# Editing a nanobody against ClpXP protease specificity-enhancing factor

The nanobody covers a surface of ClpXP protease specificity-enhancing factor formed by β-strands and their neighbouring loops, where aromatic side chains lie among polar and charged ones. Every structure and every change in binding described here is computed by a model that scores predicted interfaces, and none is measured.

Target sequence: MDKKKPYLIKAIYDWCLNENTTPFLTVRLNGKSVVPIQFINEAEITLNISASATNGLSFNENDISFKARFNGIEEYLSIDYIEITAIFSKEDGDGLLFEVNTNNESSKQNSYKNSHLKVIK

Starting nanobody: QVQLQESGGGLVQAGGSLRLSCKASGITFSDFLTTWYRQAPGKERELVALIFPVGRTVTVDSVKGRFTISRDNVQNTVYLEMNNLKPEDTAVYYCNAFDFDEETHYWGQGTQVTVSS

Residues are numbered sequentially along each chain, without an antibody numbering scheme. At the start, binder Leu33 in CDR1, Phe52 in CDR2 and Phe100 in CDR3 gather around target Phe88, while binder Phe98 and Phe100 meet target Phe24. Binder Arg56 and His105 form hydrogen bonds, and the framework reaches target Arg28. All edits are in the binder, and each mutant is built from and compared with the current lead, the best design up to that point.

## p.Phe52Trp/p.Thr57Ile

Predicted affinity is lower with these CDR2 edits. Trp52 lies against target Phe88, Gly93 and Ile120 just as phenylalanine does, and Ile57, like threonine, only grazes target Lys121. The larger ring finds no new partner, but the contacts do not explain the decline.

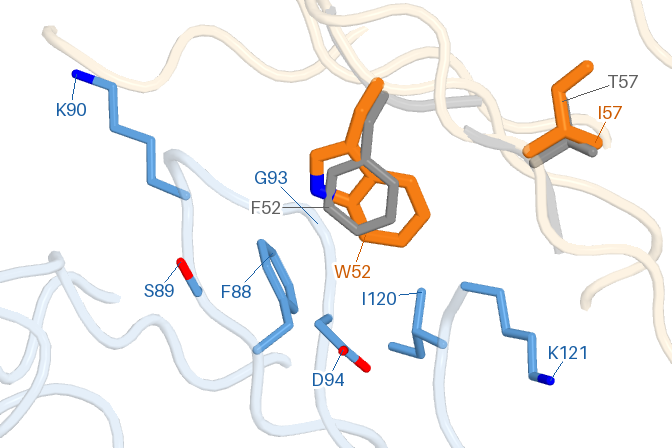
p.Phe52Trp/p.Thr57Ile near target Phe88, Gly93, Ile120 and Lys121, with old side chains gray, new ones orange and target residues blue. Here and below, any dashes link polar atoms that lie close in one sampled model; the description keeps to bonds found in a majority of the models.

## p.Arg56Gln/p.Thr59Glu

This CDR2 mutant is inferior by the score. Arg56 hydrogen-bonds to the backbone of target Asp92 and rests against target Lys121, whereas Gln56 only touches target Gly93. Binder position 59 makes no lasting contact in either form, and binder Glu103 stops packing against target Asn48. Removing a positive charge and a hydrogen bond beside an acidic loop plausibly contributes.

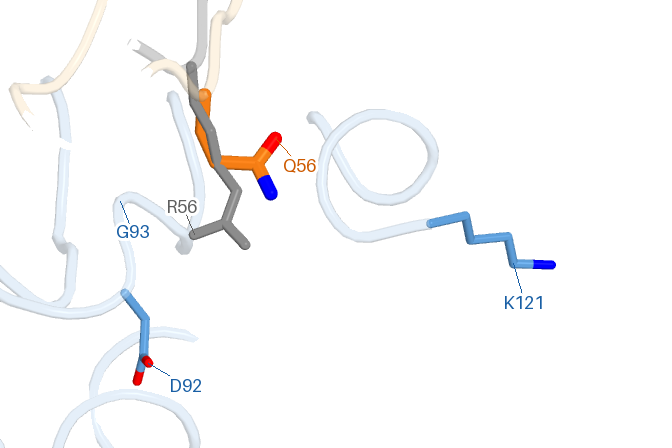
p.Arg56Gln beside target Asp92, Gly93 and Lys121.

## p.Leu33Ile/p.Arg56Phe

Predicted affinity is far lower for this pair, and the model cannot place the binder reliably. In the current lead, Leu33 touches target Phe88 and Arg56 bonds to the target Asp92 backbone. Isoleucine branches closer to the main chain, and a phenyl ring cannot donate that hydrogen bond, so either edit could be responsible.

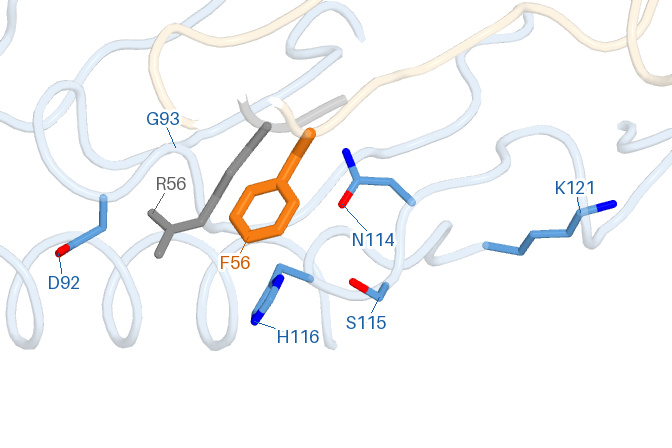
p.Arg56Phe with target Asp92, Gly93, His116 and Lys121.

## p.Asp31Glu/p.Thr34Val/p.Arg56Lys

With these edits predicted affinity is higher, and the mutant becomes the current lead. Lys56 gives up arginine's bond to target Asp92 for a salt bridge with target Asp94 and a hydrogen bond to the target Lys121 backbone, while lying along target Gly93, Ile120 and Lys121. Binder His105 also gains contact with target Glu44. The new charge pair may help, although the CDR1 edits, which make no stable target contact, could act indirectly.

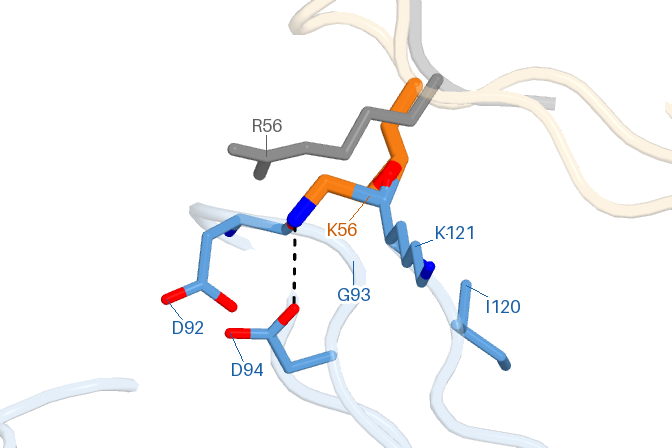
p.Arg56Lys among target Asp92, Gly93, Asp94, Ile120 and Lys121.

## p.Phe52Leu/p.Glu103Gln

The double mutant is far inferior by the score and has no dependable pose. Before editing, Phe52 covers target Phe88, Gly93 and Ile120, while Glu103 in CDR3 touches target Leu47 and Asn48 and bonds to the latter's backbone. Leucine remains hydrophobic but lacks a flat aromatic face, which may matter here; the charge lost at binder position 103 is another possible cause.

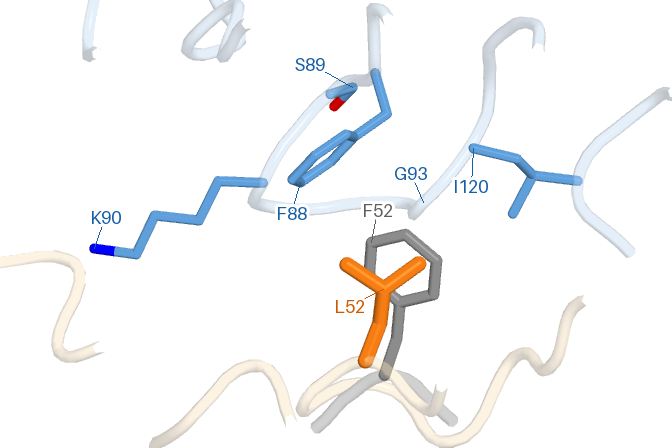
p.Phe52Leu facing target Phe88, Gly93 and Ile120.

## p.Val58Ser/p.Thr59Ser/p.Phe100Leu

These edits give much lower predicted affinity, and the binder shifts. In CDR2, position 58 trades packing against target Lys118 and Ile120 for contact with target Leu117 and a bond to the target His116 backbone. Binder position 59 loses its backbone bond to target Lys118.

Leu100 still reaches target Phe24, Phe88 and Lys90, but binder Lys56 loses its salt bridge and hydrogen bond, and binder Arg45 its backbone bond to target Arg28. The cost may therefore be spread across the interface.

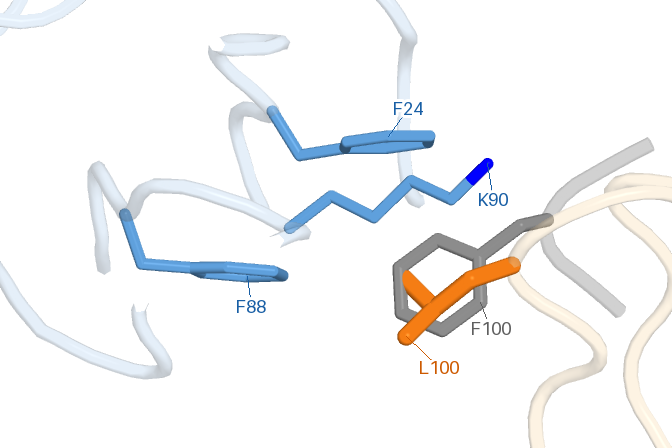
p.Phe100Leu against target Phe24, Phe88 and Lys90.

## p.Phe52Trp/p.Phe100Gly

By the score this combination is far inferior, and its placement is uncertain. Glycine removes the ring that spans target Phe24, Phe88 and Lys90 and may loosen CDR3. Tryptophan meanwhile enlarges another partner of target Phe88, so the aromatic cluster is probably disturbed from both sides.

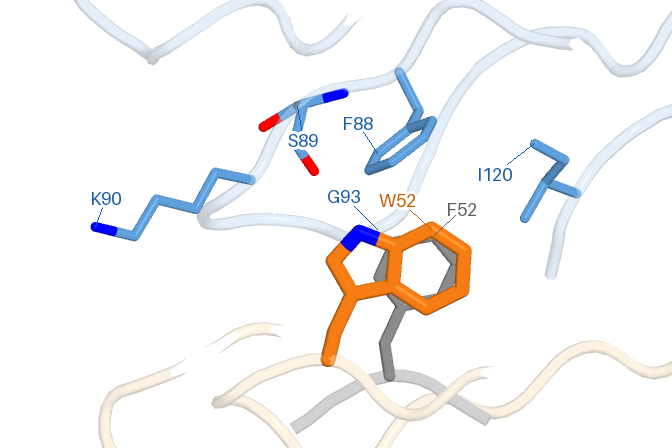
p.Phe52Trp beside target Phe88, Lys90, Gly93 and Ile120.

## p.Val54Ile/p.Thr57Ser/p.Phe100Leu

Predicted affinity is much lower for this triple mutant. In CDR2, position 54 only skims the target and position 57 has no regular partner, before or after. Leu100 keeps phenylalanine's neighbours, yet the pose moves: the framework gains contact with target Leu97 and Glu99, while binder Lys56 loses target Gly93, Ile120 and the bond to Lys121. Both Leu100 mutants shift, suggesting that the ring helps set the binder's position, though neither isolates the edit.

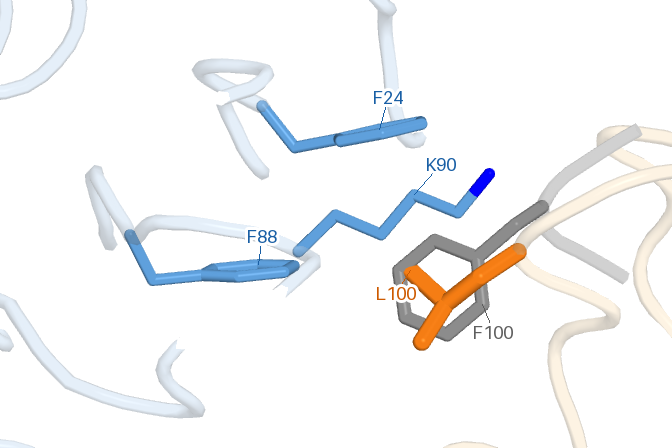
p.Phe100Leu with target Phe24, Phe88 and Lys90.

## p.Lys56Arg/p.Thr104Ile

This pair is superior by the score and is carried forward. The restored Arg56 hydrogen-bonds to the backbones of target Asp92 and Lys121, as suits its branched guanidinium group, but lacks lysine's salt bridge to target Asp94. Position 104 in CDR3 has no persistent target contact with either side chain.

Salt bridges from binder Glu44 to target Arg28 and binder Asp101 to target Lys90 disappear, as does the bond from binder Thr59 to target Lys118. The contacts alone do not account for the gain.

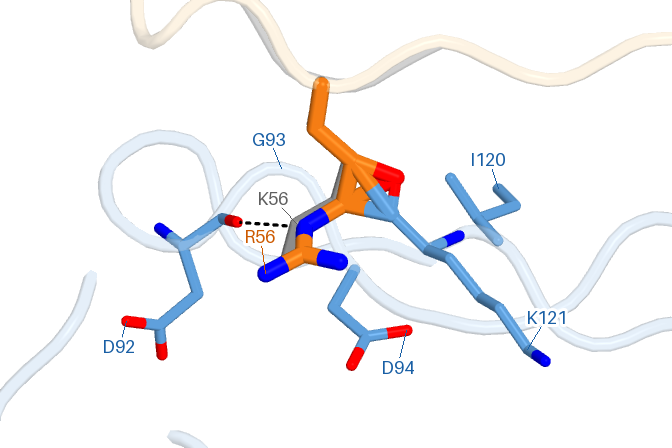
p.Lys56Arg near target Asp92, Asp94 and Lys121.

## p.Phe52Leu/p.Arg56Lys/p.Phe98Ile

Together these edits leave predicted affinity far lower, with no trustworthy pose. The binder loses the Phe52 ring from target Phe88 and the Phe98 ring, in CDR3, from target Phe24 and Thr46. Since Lys56 is tolerated in an earlier lead, the aromatic losses are the likelier cause.

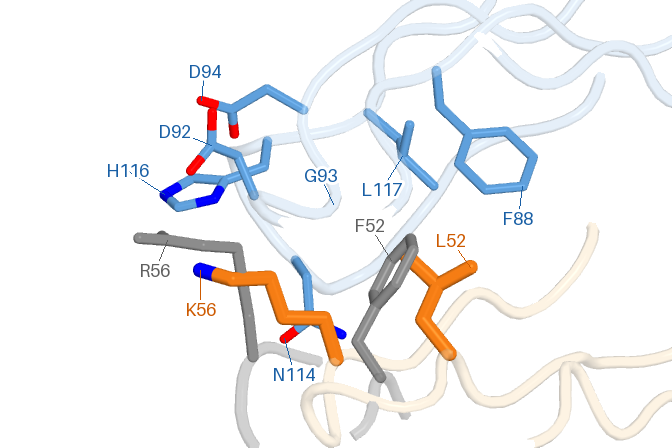
p.Phe52Leu/p.Arg56Lys with target Phe88, Asp92, Gly93 and Asp94.

## p.Arg56Met/p.His105Tyr

The mutant carrying these edits is far inferior by the score, and its binding mode is unresolved. Methionine cannot reproduce arginine's hydrogen bonds to the target backbone. His105 in CDR3 lies along target Glu44, Ile45 and Thr46 and bonds to Thr46; the longer tyrosine may not fit that geometry.

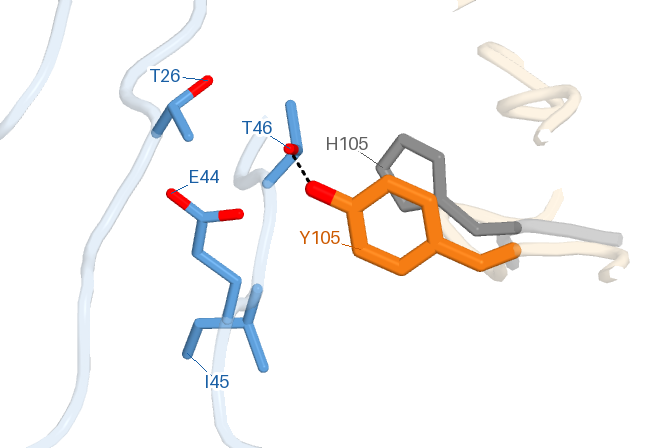
p.His105Tyr beside target Thr26, Glu44, Ile45 and Thr46.

## p.Phe52Ile/p.His105Leu

Predicted affinity is much lower with these aliphatic replacements, and no reliable complex emerges. Isoleucine removes the flat ring facing target Phe88 and Gly93, while leucine cannot make histidine's hydrogen bond to target Thr46. Hydrophobicity alone appears insufficient at one or both sites.

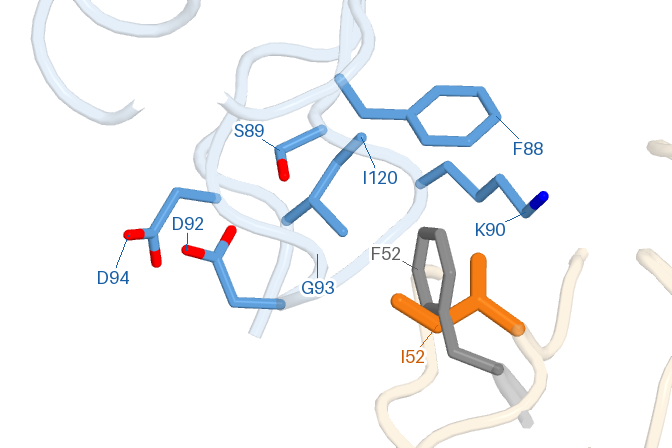
p.Phe52Ile near target Phe88, Gly93 and Ile120.

## p.Phe52Glu/p.Val58Leu/p.Phe100Tyr

This set is far inferior by the score and yields no convincing pose. Glu52 would bring a negative charge against target Phe88, near the acidic target Asp92 and Asp94, which is a plausible liability. Leu58 enlarges a side chain touching target Ile120, and Tyr100 adds a hydroxyl to the aromatic cluster; their separate effects are unknown.

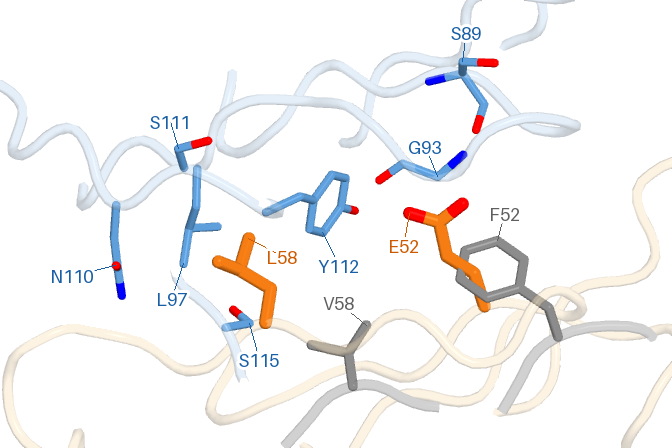
p.Phe52Glu/p.Val58Leu with target Ser89, Gly93, Leu97 and Tyr112.

## p.Phe52Trp/p.Arg56Tyr

These CDR2 edits produce far lower predicted affinity, and the binder adopts a different pose. Trp52 now meets target Ser33, Val34, Val35 and Ile40, and Tyr56 meets target Val34 and Tyr76. Both leave the patch around target Gly93, so the new contacts probably reflect a poor fit at the original site.

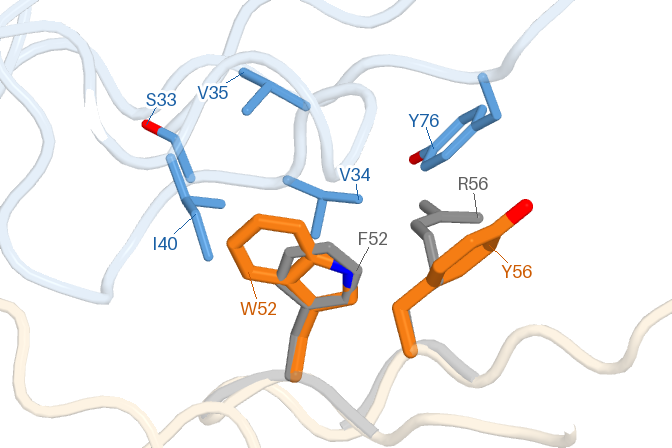
p.Phe52Trp/p.Arg56Tyr near target Ser33, Val34, Val35, Ile40 and Tyr76, with the old binder laid onto the new pose.

## p.Phe29Leu/p.Val58Leu/p.Glu102Lys

Predicted affinity is higher for this mutant, which takes over as the current lead. Where Val58 touches target Ile120, Leu58 rests on target Gly95 and Leu97, a strand surface that may suit its longer hydrophobic side chain. Binder positions 29 in CDR1 and 102 in CDR3 have no sustained target contact before or after, though indirect effects remain possible.

The pose shifts. Binder Glu44 gains packing against target Arg28, and binder Arg45 forms a salt bridge with target Glu44. On the other hand, binder Glu46 approaches the like-charged target Glu99, and binder Arg56, Glu103 and His105 lose interactions with target Lys121, Asn48 and Glu44, respectively.

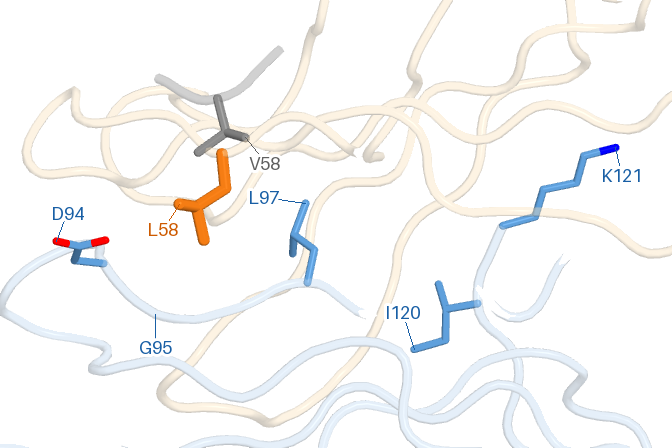
p.Val58Leu among target Gly95, Leu97 and Ile120.

## p.Leu33Tyr/p.Phe52Tyr/p.Phe100Ala

By the score these edits are far inferior, and the model settles on no clear placement. Each alters a partner of target Phe88. The tyrosines add bulk and polar hydroxyls, while alanine removes the ring that also meets target Phe24 and Lys90, possibly crowding one side of the cluster and hollowing out the other.

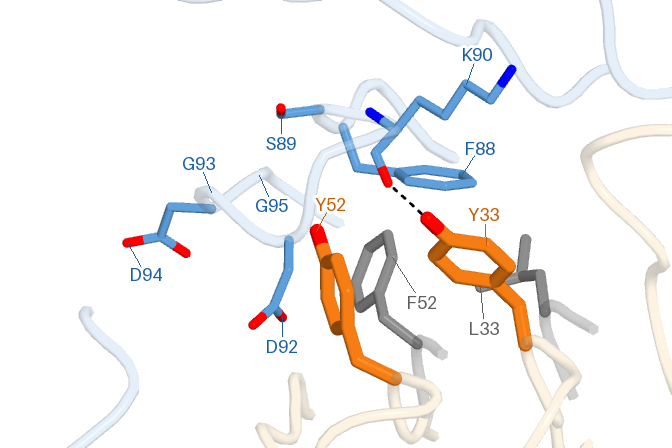
p.Leu33Tyr/p.Phe52Tyr around target Phe88, Lys90 and Gly93.

## p.Leu33Ser/p.Arg56Phe/p.Phe100Asp

Predicted affinity is far lower with this combination, and the pose is undetermined. Serine and aspartate replace hydrophobic partners of target Phe88 with small polar groups. Phe56 can keep neither arginine's bond to target Asp92 nor its salt bridge with target Asp94. The chemistry seems mismatched to both patches.

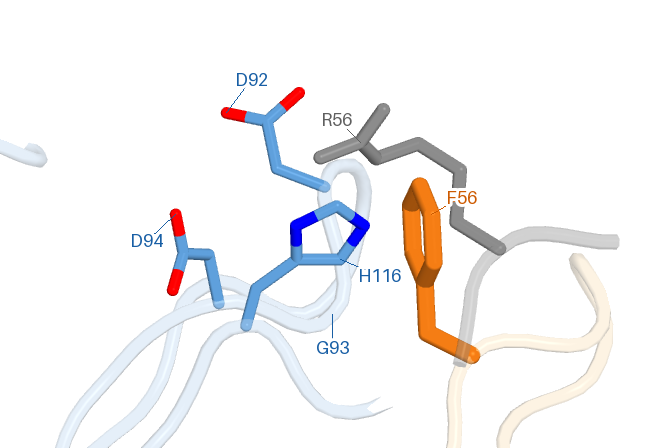
p.Arg56Phe beside target Asp92, Gly93, Asp94 and His116.

## The final design and what the target favors

The best design is p.Phe29Leu/p.Asp31Glu/p.Thr34Val/p.Val58Leu/p.Glu102Lys/p.Thr104Ile, with position 56 back at its original arginine. Its predicted affinity is far higher than that of the starting nanobody, and its interface is modelled with confidence.

Final nanobody: QVQLQESGGGLVQAGGSLRLSCKASGITLSEFLVTWYRQAPGKERELVALIFPVGRTLTVDSVKGRFTISRDNVQNTVYLEMNNLKPEDTAVYYCNAFDFDKEIHYWGQGTQVTVSS

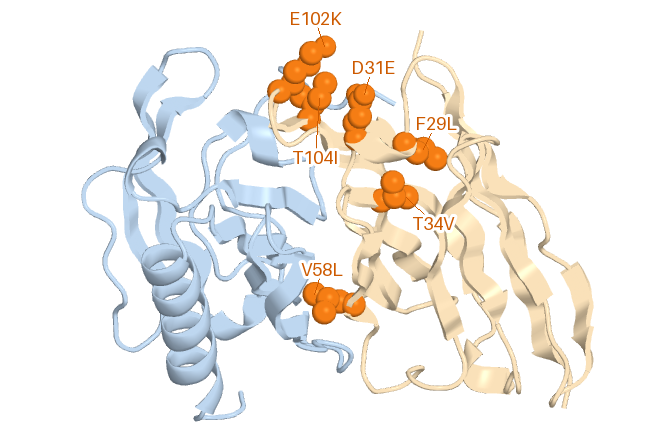
The whole final complex, with the target pale blue, the binder pale orange and side chains that differ from the start as orange spheres.

The predictions favor a hydrophobic core of binder Leu33, Phe52, Phe98 and Phe100 over target Phe24 and Phe88. Every mutant that alters this core scores worse, although each carries more than one edit. Beside it, they favor a positively charged hydrogen-bond donor, arginine or lysine, at binder position 56, facing target Asp92 to Asp94, and they favor keeping binder His105 bonded to target Thr46.

There appears to be more freedom at the margins. Binder position 58 accommodates an aliphatic side chain, with leucine reaching target Gly95 and Leu97, and the other retained edits make no stable target contact. Charge pairs complete the final model: binder Glu44 with target Arg28, binder Arg45 with target Glu44, and binder Asp101 with target Lys90.

On these predictions, the edits to avoid are those that shrink, enlarge or add polarity to the core, neutralize binder position 56, or replace binder His105. The favored binder keeps phenylalanine rings against the target's aromatic patch and a positive side chain at its acidic loop.